Scientist: The target is a DUF4440 domain-containing protein from Zhenhengia yiwuensis.

Target sequence: MEVEELILTLEERLLNPEVRCSKQQLEELLDGEFVEFCSSGNIYIYDKDKVIDTQINLEVHNWRILDFKIKWISKECILATYMLVKYSMETKKYSLRSSIWRKQDLKWKMIFHQGTKINE

Starting minibinder: GEEEEEEKERIRRFIRALFAIIIFQLREEDMEEAFSILREAEKSKSLSVLKELLRMMEEIDDKYI

A model of the two together, with the target as the first chain:
Amino acid sequence: MEVEELILTLEERLLNPEVRCSKQQLEELLDGEFVEFCSSGNIYIYDKDKVIDTQINLEVHNWRILDFKIKWISKECILATYMLVKYSMETKKYSLRSSIWRKQDLKWKMIFHQGTKINE
Amino acid sequence: GEEEEEEKERIRRFIRALFAIIIFQLREEDMEEAFSILREAEKSKSLSVLKELLRMMEEIDDKYI
């Protein structure tokens, strides 16, 4: 599997509701120092010990990644950029996304994510 | 009717999806409200109430996207 396809798969896992509800799966994908600048202007600082495991019966996937690209920053550091489409029942919302992935112990983990709303 | 019941269940699924996307990032001030919306959506039999709950969850979701 090419690295671009691997990183895309990891980004898609982080959009999976079951993953986002799992302390263990988030820990597999997020660096212990993960920080997100939310598109709202809020800052999220990841604390694995505060993540709550939740069981949700979920069959809906309401997000899609478009225009996915990577750029190697170093041998073990990748910048990923893409557009995210969020589907609600009546509308679509678009945002631009950037993530920094770092390879550690043969595993890629996201250390940074930023979203920017596209207002229409 | 059967169409209305299908629409209610679609709304419940959307509410669950929105909650699942934001749950690990929720601040304490939004946590109680988000769980309350989820619980009410699972219990409610009213289409109009479910639509209102969806709007409320969408407002919380917008804080984290």

All structures and binding outcomes here are computed predictions, with no experimental affinity measurements behind them.

What does Ile21Tyr/Phe24Leu do to the binder?

Colleague: It is predicted to bind more weakly. In the first helix, Tyr21 gives up isoleucine's contact with target Trp63, meeting target Lys86 and hydrogen bonding to Arg97 instead. In the following loop, Leu24 keeps target Leu26 and Tyr44 but loses Arg20, Leu30 and Val51, which phenylalanine reaches. Either change could be responsible.

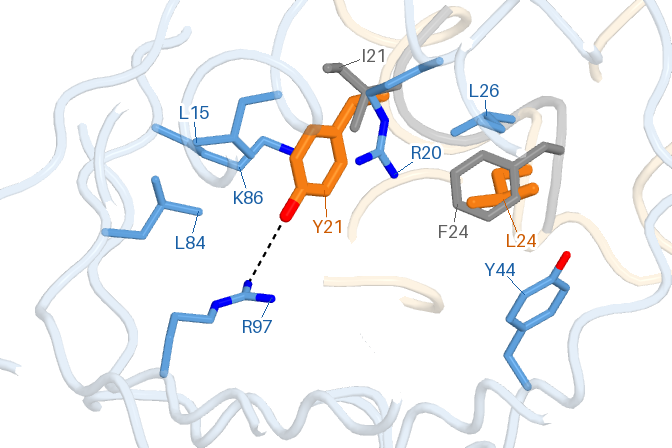
Ile21Tyr/Phe24Leu near target Arg20, Leu26, Tyr44, Lys86 and Arg97, with old side chains gray, new ones orange and target residues blue. These views use one predicted model apiece and draw its polar contacts as dashes; a bond that most other predictions lack is treated as absent in the text.

Scientist: What about Ala20Gly, in the first helix?

Colleague: That is predicted to be neutral. Alanine rests against target Pro17, whereas glycine only grazes Pro17, Arg20 and Cys21. The methyl group seems dispensable.

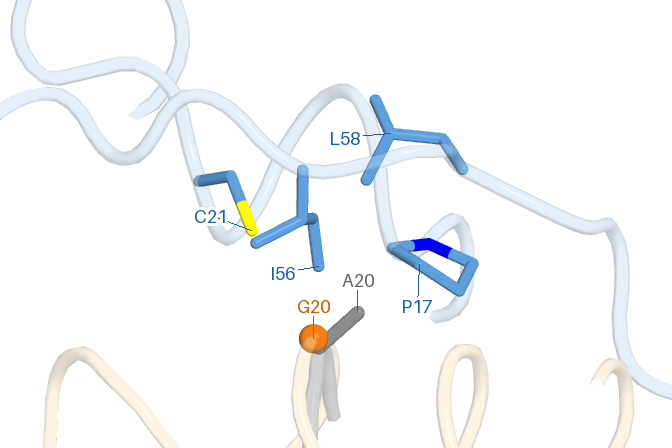
Ala20Gly with target Pro17, Cys21, Ile56 and Leu58.

Scientist: And Ala17Leu/Phe24Val?

Colleague: This variant is less likely to bind, by the model. Leu17, in the first helix, trades target Val60 for Pro17, Leu58 and Asn62. Val24 keeps the backbone hydrogen bond to target Tyr44, but otherwise touches only Leu26. I suspect the missing ring, though the pair doesn't isolate it.

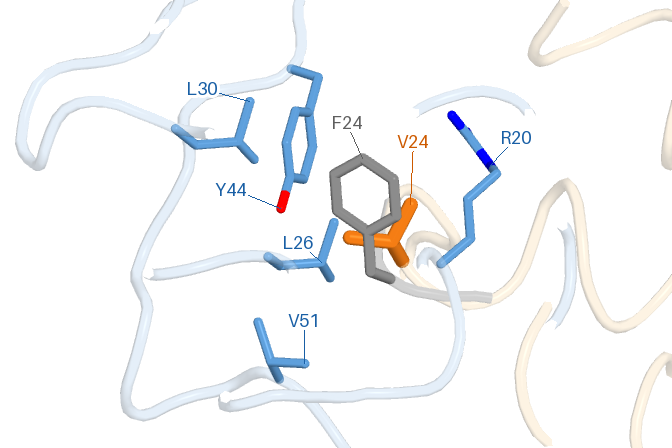
Phe24Val with target Arg20, Leu26, Leu30, Tyr44 and Val51.

Scientist: How does Ala20Ile fare?

Colleague: It is far less likely to bind, by the model, and cannot be placed reliably on the target. Since alanine and glycine are both tolerated, a branched side chain probably lacks room beside target Pro17.

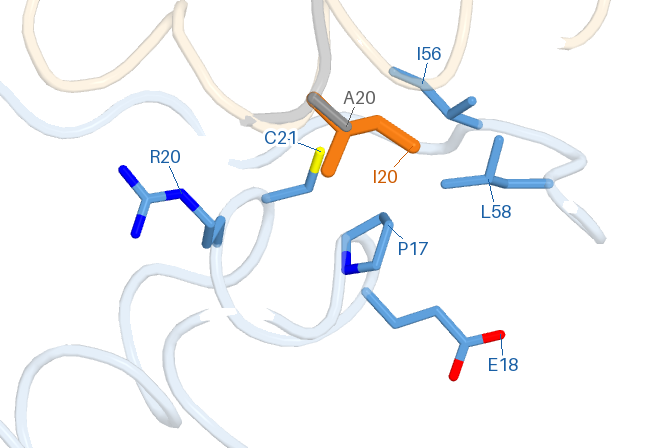
Ala20Ile, overlaid on the parent's pose, with target Pro17, Arg20, Cys21 and Ile56.

Scientist: What happens with Arg13Leu, earlier in that helix?

Colleague: Predicted binding is about the same. Arginine lies against target Val60, and leucine moves to nearby Leu58. One nonpolar contact apparently substitutes for another, with no evident need for the charge.

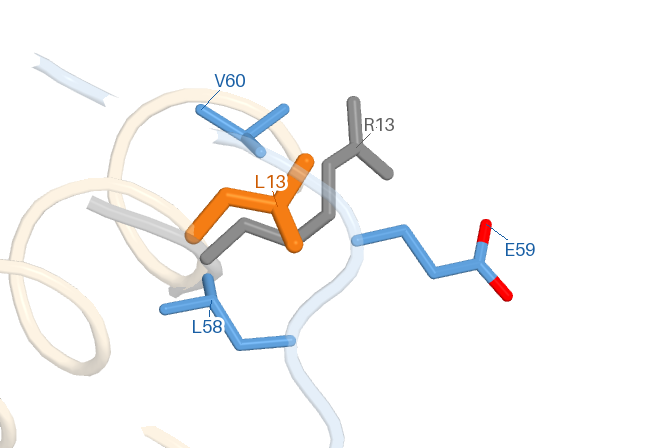
Arg13Leu with target Leu58, Glu59 and Val60.

Scientist: And Arg13His/Lys63Arg?

Colleague: The pair is predicted to be neutral. His13 keeps the contact with target Val60. In the third helix, Arg63 hydrogen bonds to target Ser40 and Asn42 through its backbone, as lysine does, so those bonds survive the exchange of side chains.

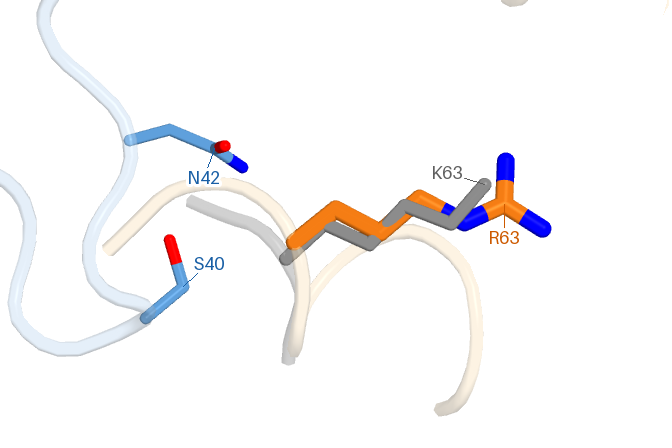
Lys63Arg with target Ser40 and Asn42.

Scientist: What does Arg13Gln give?

Colleague: A variant predicted to bind more tightly, which becomes the parent sequence. Where arginine merely touches target Val60, glutamine lies along Leu58, Glu59 and Val60 and hydrogen bonds to the backbone of Asn57, Glu59 and Val60. An amide can both donate and accept hydrogen bonds, which plausibly suits this exposed stretch of backbone. Neither leucine nor histidine makes those bonds.

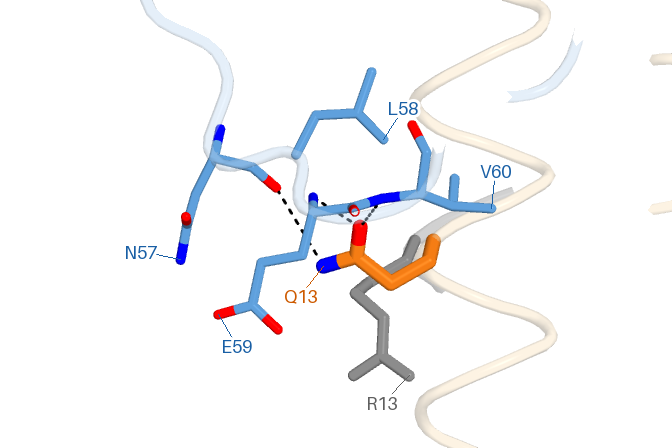
Arg13Gln with target Asn57, Leu58, Glu59 and Val60.

Scientist: What about Gln25Lys, in the binder's loop?

Colleague: The change is predicted to be beneficial, and it joins Gln13 in the parent sequence. Glutamine hydrogen bonds to target Glu36 and leans on Tyr44, both in strands. Lysine keeps the Tyr44 contact and forms a salt bridge with Glu36. That attraction seems to outweigh having the positive charge of target Arg20 nearby.

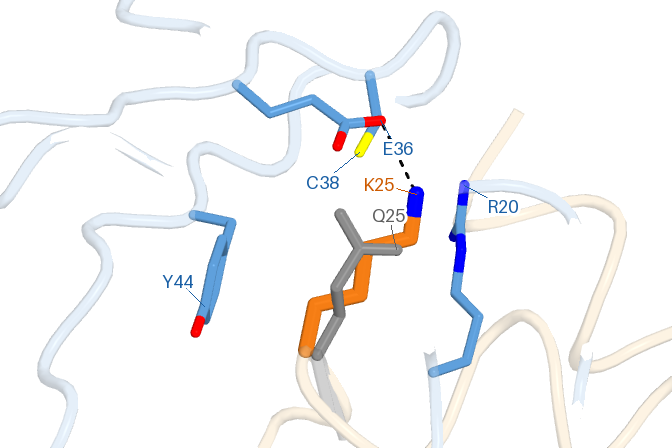
Gln25Lys with target Arg20, Glu36, Cys38 and Tyr44.

Scientist: And Arg27Lys, further along the loop?

Colleague: It makes little difference to predicted binding. Both residues touch target Asn42, and lysine adds a hydrogen bond to it, perhaps one that water could satisfy equally well. The parent keeps arginine.

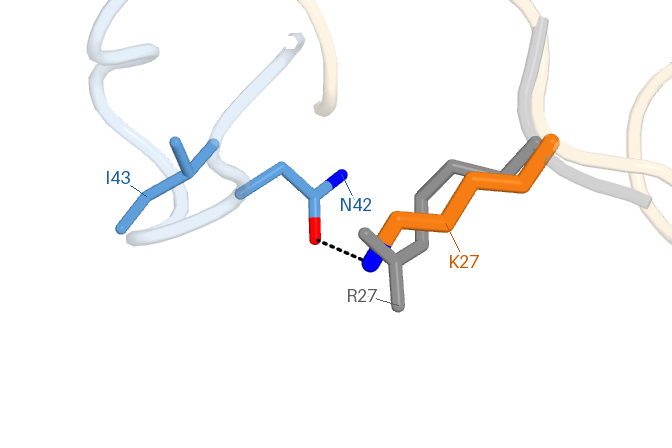
Arg27Lys with target Asn42 and Ile43.

Scientist: How does Ala17Ser compare?

Colleague: It is predicted to be neutral. Serine retains alanine's contact with target Leu58 and hydrogen bonds to Asn62. The new bond may only repay the cost of taking a hydroxyl out of water.

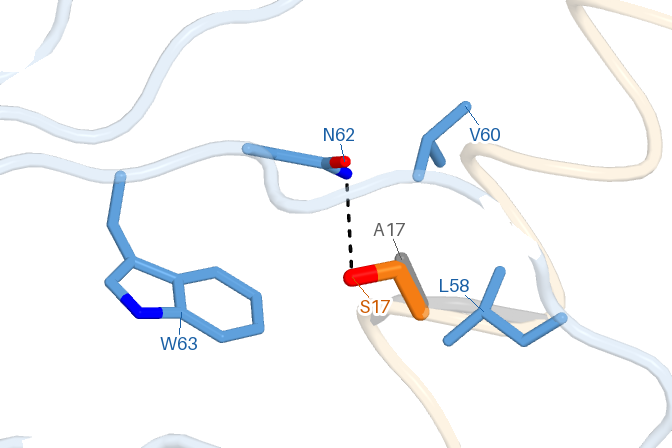
Ala17Ser with target Leu58, Val60, Asn62 and Trp63.

Scientist: What about Lys25Ile/Asp61Ser?

Colleague: The pair is predicted to be strongly deleterious. Ile25 still touches target Tyr44 but cannot pair with Glu36. In the third helix, Ser61 replaces aspartate's salt bridge to target Lys86 with a hydrogen bond. Charge pairing is lost at both sites, so I can't apportion the cost.

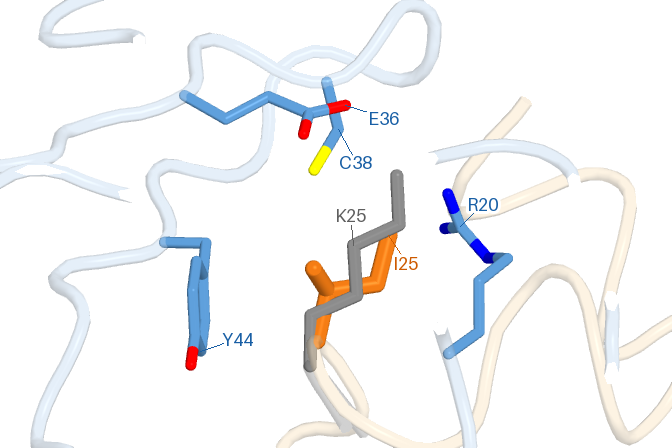
Lys25Ile with target Arg20, Glu36, Cys38 and Tyr44.

Scientist: And Glu58Ile, in the third helix?

Colleague: Predicted binding hardly moves. Glutamate hydrogen bonds to target Ser88, while isoleucine simply rests against it. Elsewhere, binder Asp62 gains a salt bridge with target Lys117, and binder Gln13 loses its bond to target Asn57. This position seems to accept either a charged or a nonpolar residue.

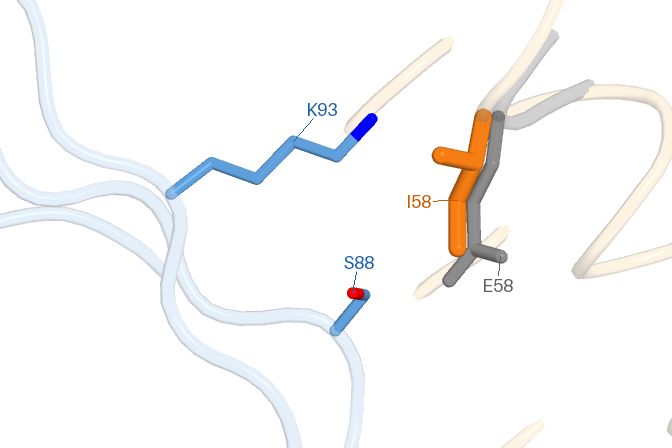
Glu58Ile with target Ser88 and Lys93.

Scientist: What does Lys25Asn do?

Colleague: It makes the design much less likely to bind, by the model, and no dependable bound arrangement emerges. Lost charge alone is an incomplete explanation, because the uncharged glutamine holds a pose here. Asparagine is shorter and may fail to reach target Glu36.

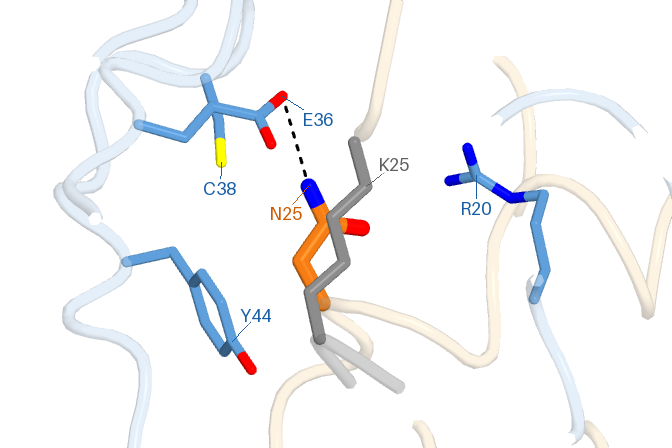
Lys25Asn with target Arg20, Glu36, Cys38 and Tyr44.

Scientist: How about Ile21Tyr/Lys63Ile?

Colleague: That is also far less likely to bind, by the model, with its placement left uncertain. In the parent, Ile21 touches target Leu15, and Lys63 bonds through its backbone to target Ser40 and Asn42. Tyr21 recurs from an earlier unfavorable pair, but a beta-branched Ile63 could also distort the end of its helix. There are no reliable new contacts to settle it.

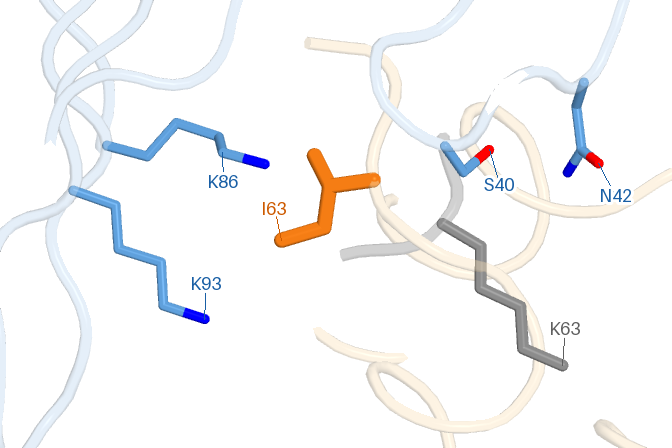
Lys63Ile, superimposed on the parent's pose, with target Ser40, Asn42, Lys86 and Lys93.

Scientist: And Ile65Tyr, at the binder's C-terminus?

Colleague: It is predicted to be neutral. Tyrosine preserves isoleucine's backbone pairing with target Ser39 and its contact with Lys117. It also reaches target Lys86, Lys93 and Ser95, hydrogen bonding to Ser95 and the Lys93 backbone. The contacts don't explain why this richer network brings no predicted gain.

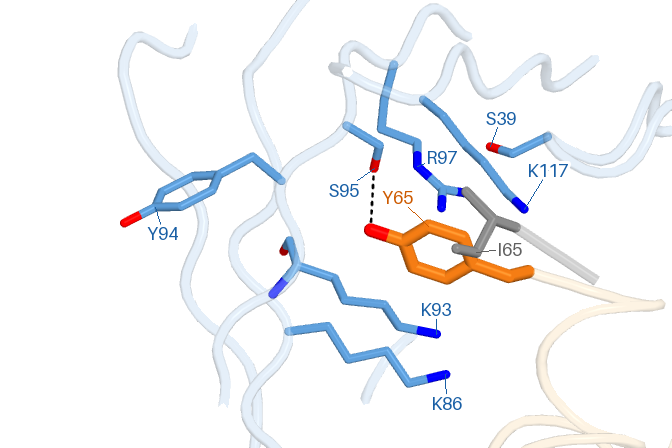
Ile65Tyr with target Ser39, Lys86, Lys93, Ser95 and Lys117.

Scientist: What does Phe24Val do by itself?

Colleague: The variant is predicted to bind much more weakly. Valine keeps the backbone bond to target Tyr44 and touches Leu26, but loses the ring's packing against Arg20 and Tyr44. This isolates position 24 and suggests that it needs a large side chain, consistent with both earlier pairs that shrink it.

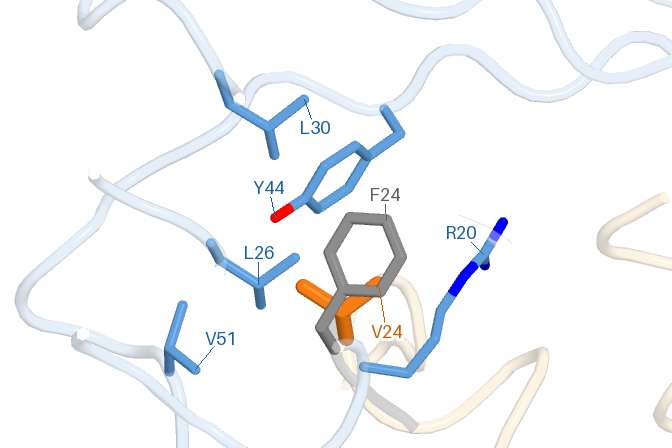
Phe24Val with target Arg20, Leu26, Leu30, Tyr44 and Val51.

Scientist: What about Ala20Gly/Ile21Phe?

Colleague: Together they are predicted to be beneficial, and both enter the parent sequence. Gly20 only skims the surface around target Pro17. Phe21 keeps isoleucine's contact with target Leu15 and backbone bond to Arg20, and its ring also lies against Arg20, Trp63 and Lys86. Binder Ala17 and Leu18 now meet target Trp63 too, although binder Gln13 lets go of target Val60.

Glycine alone is predicted to be neutral in the starting design, which points toward the ring. But Phe21 never appears alone, and glycine may help make room for it.

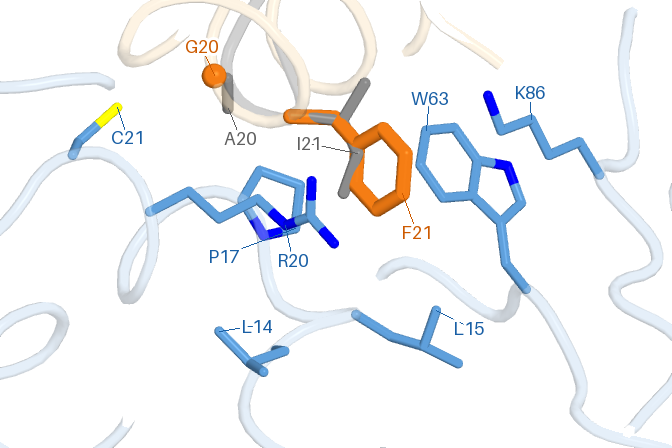
Ala20Gly/Ile21Phe with target Leu15, Pro17, Arg20, Trp63 and Lys86.

Scientist: And Lys25Ala?

Colleague: That change is predicted to be strongly deleterious. Alanine still touches target Tyr44, but the salt bridge to Glu36 disappears, and binder Ala17 and Leu18 lose target Trp63. Escaping the like charge of target Arg20 does not make up for it. As with isoleucine and asparagine, the likely problem is having no polar tip that reaches Glu36.

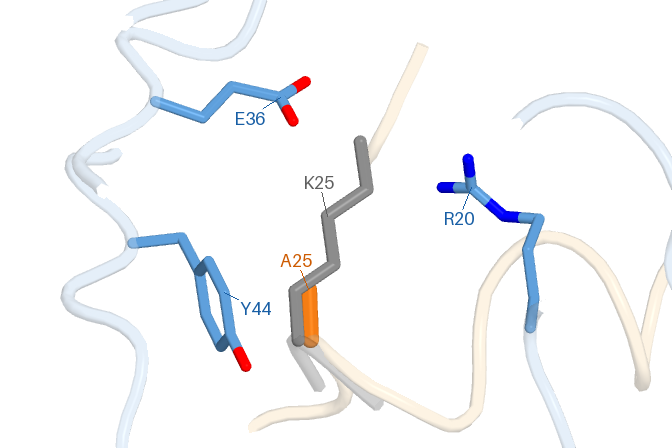
Lys25Ala with target Arg20, Glu36 and Tyr44.

Scientist: What does Arg16Leu do, in the first helix?

Colleague: It is predicted to bind about as well as the parent. Arginine's hydrogen bond to the backbone of target Asn57 gives way to nonpolar contacts with Ile56 and Leu58. Binder Gln13 also loses its bond to target Asn57, and binder Phe19 its contact with target Ile56. The gains and losses seem to cancel, and Arg16 stays.

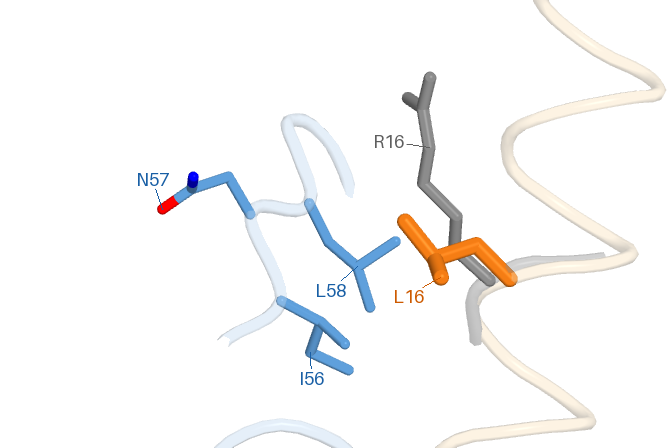
Arg16Leu with target Ile56, Asn57 and Leu58.

Scientist: Which design comes out best overall?

Colleague: The one carrying Arg13Gln/Ala20Gly/Ile21Phe/Gln25Lys. By the model, it is far more likely to bind than the starting design, and its interface is predicted with confidence.

Final sequence: GEEEEEEKERIRQFIRALFGFIIFKLREEDMEEAFSILREAEKSKSLSVLKELLRMMEEIDDKYI

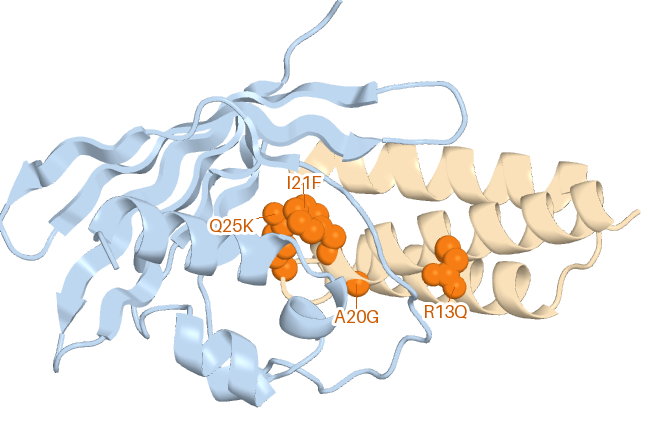
The whole final complex, with the target pale blue, the binder pale orange and the side chains that differ from the start as orange spheres.

Scientist: So what does this target want from a binder?

Colleague: The predictions put the clearest demands on the binder's loop. They favor a large hydrophobic ring at position 24, against target Arg20, Leu26 and Tyr44. At 25 they favor a long side chain whose tip can bond to target Glu36, with lysine ahead of glutamine.

In the first helix, they favor glutamine at 13, bonding to the backbone of the target loop around Asn57 and Glu59. They also favor glycine at 20 together with phenylalanine at 21, which fits among target Leu15, Arg20, Trp63 and Lys86.

The binder's C-terminal end adds salt bridges from Asp61 and Asp62 to target Lys86 and Lys93, and backbone bonds to target Ser39 and Ser40, though their individual value is not isolated. Binder positions 16, 17, 27, 58 and 65 tolerate the single changes tried, so an added contact is no guarantee of tighter predicted binding.

The predictions argue against bulk at binder position 20, a smaller side chain at 24, and a short or nonpolar one at 25. Tyr21, Ser61 and Ile63 also deserve caution, although each appears only alongside another change.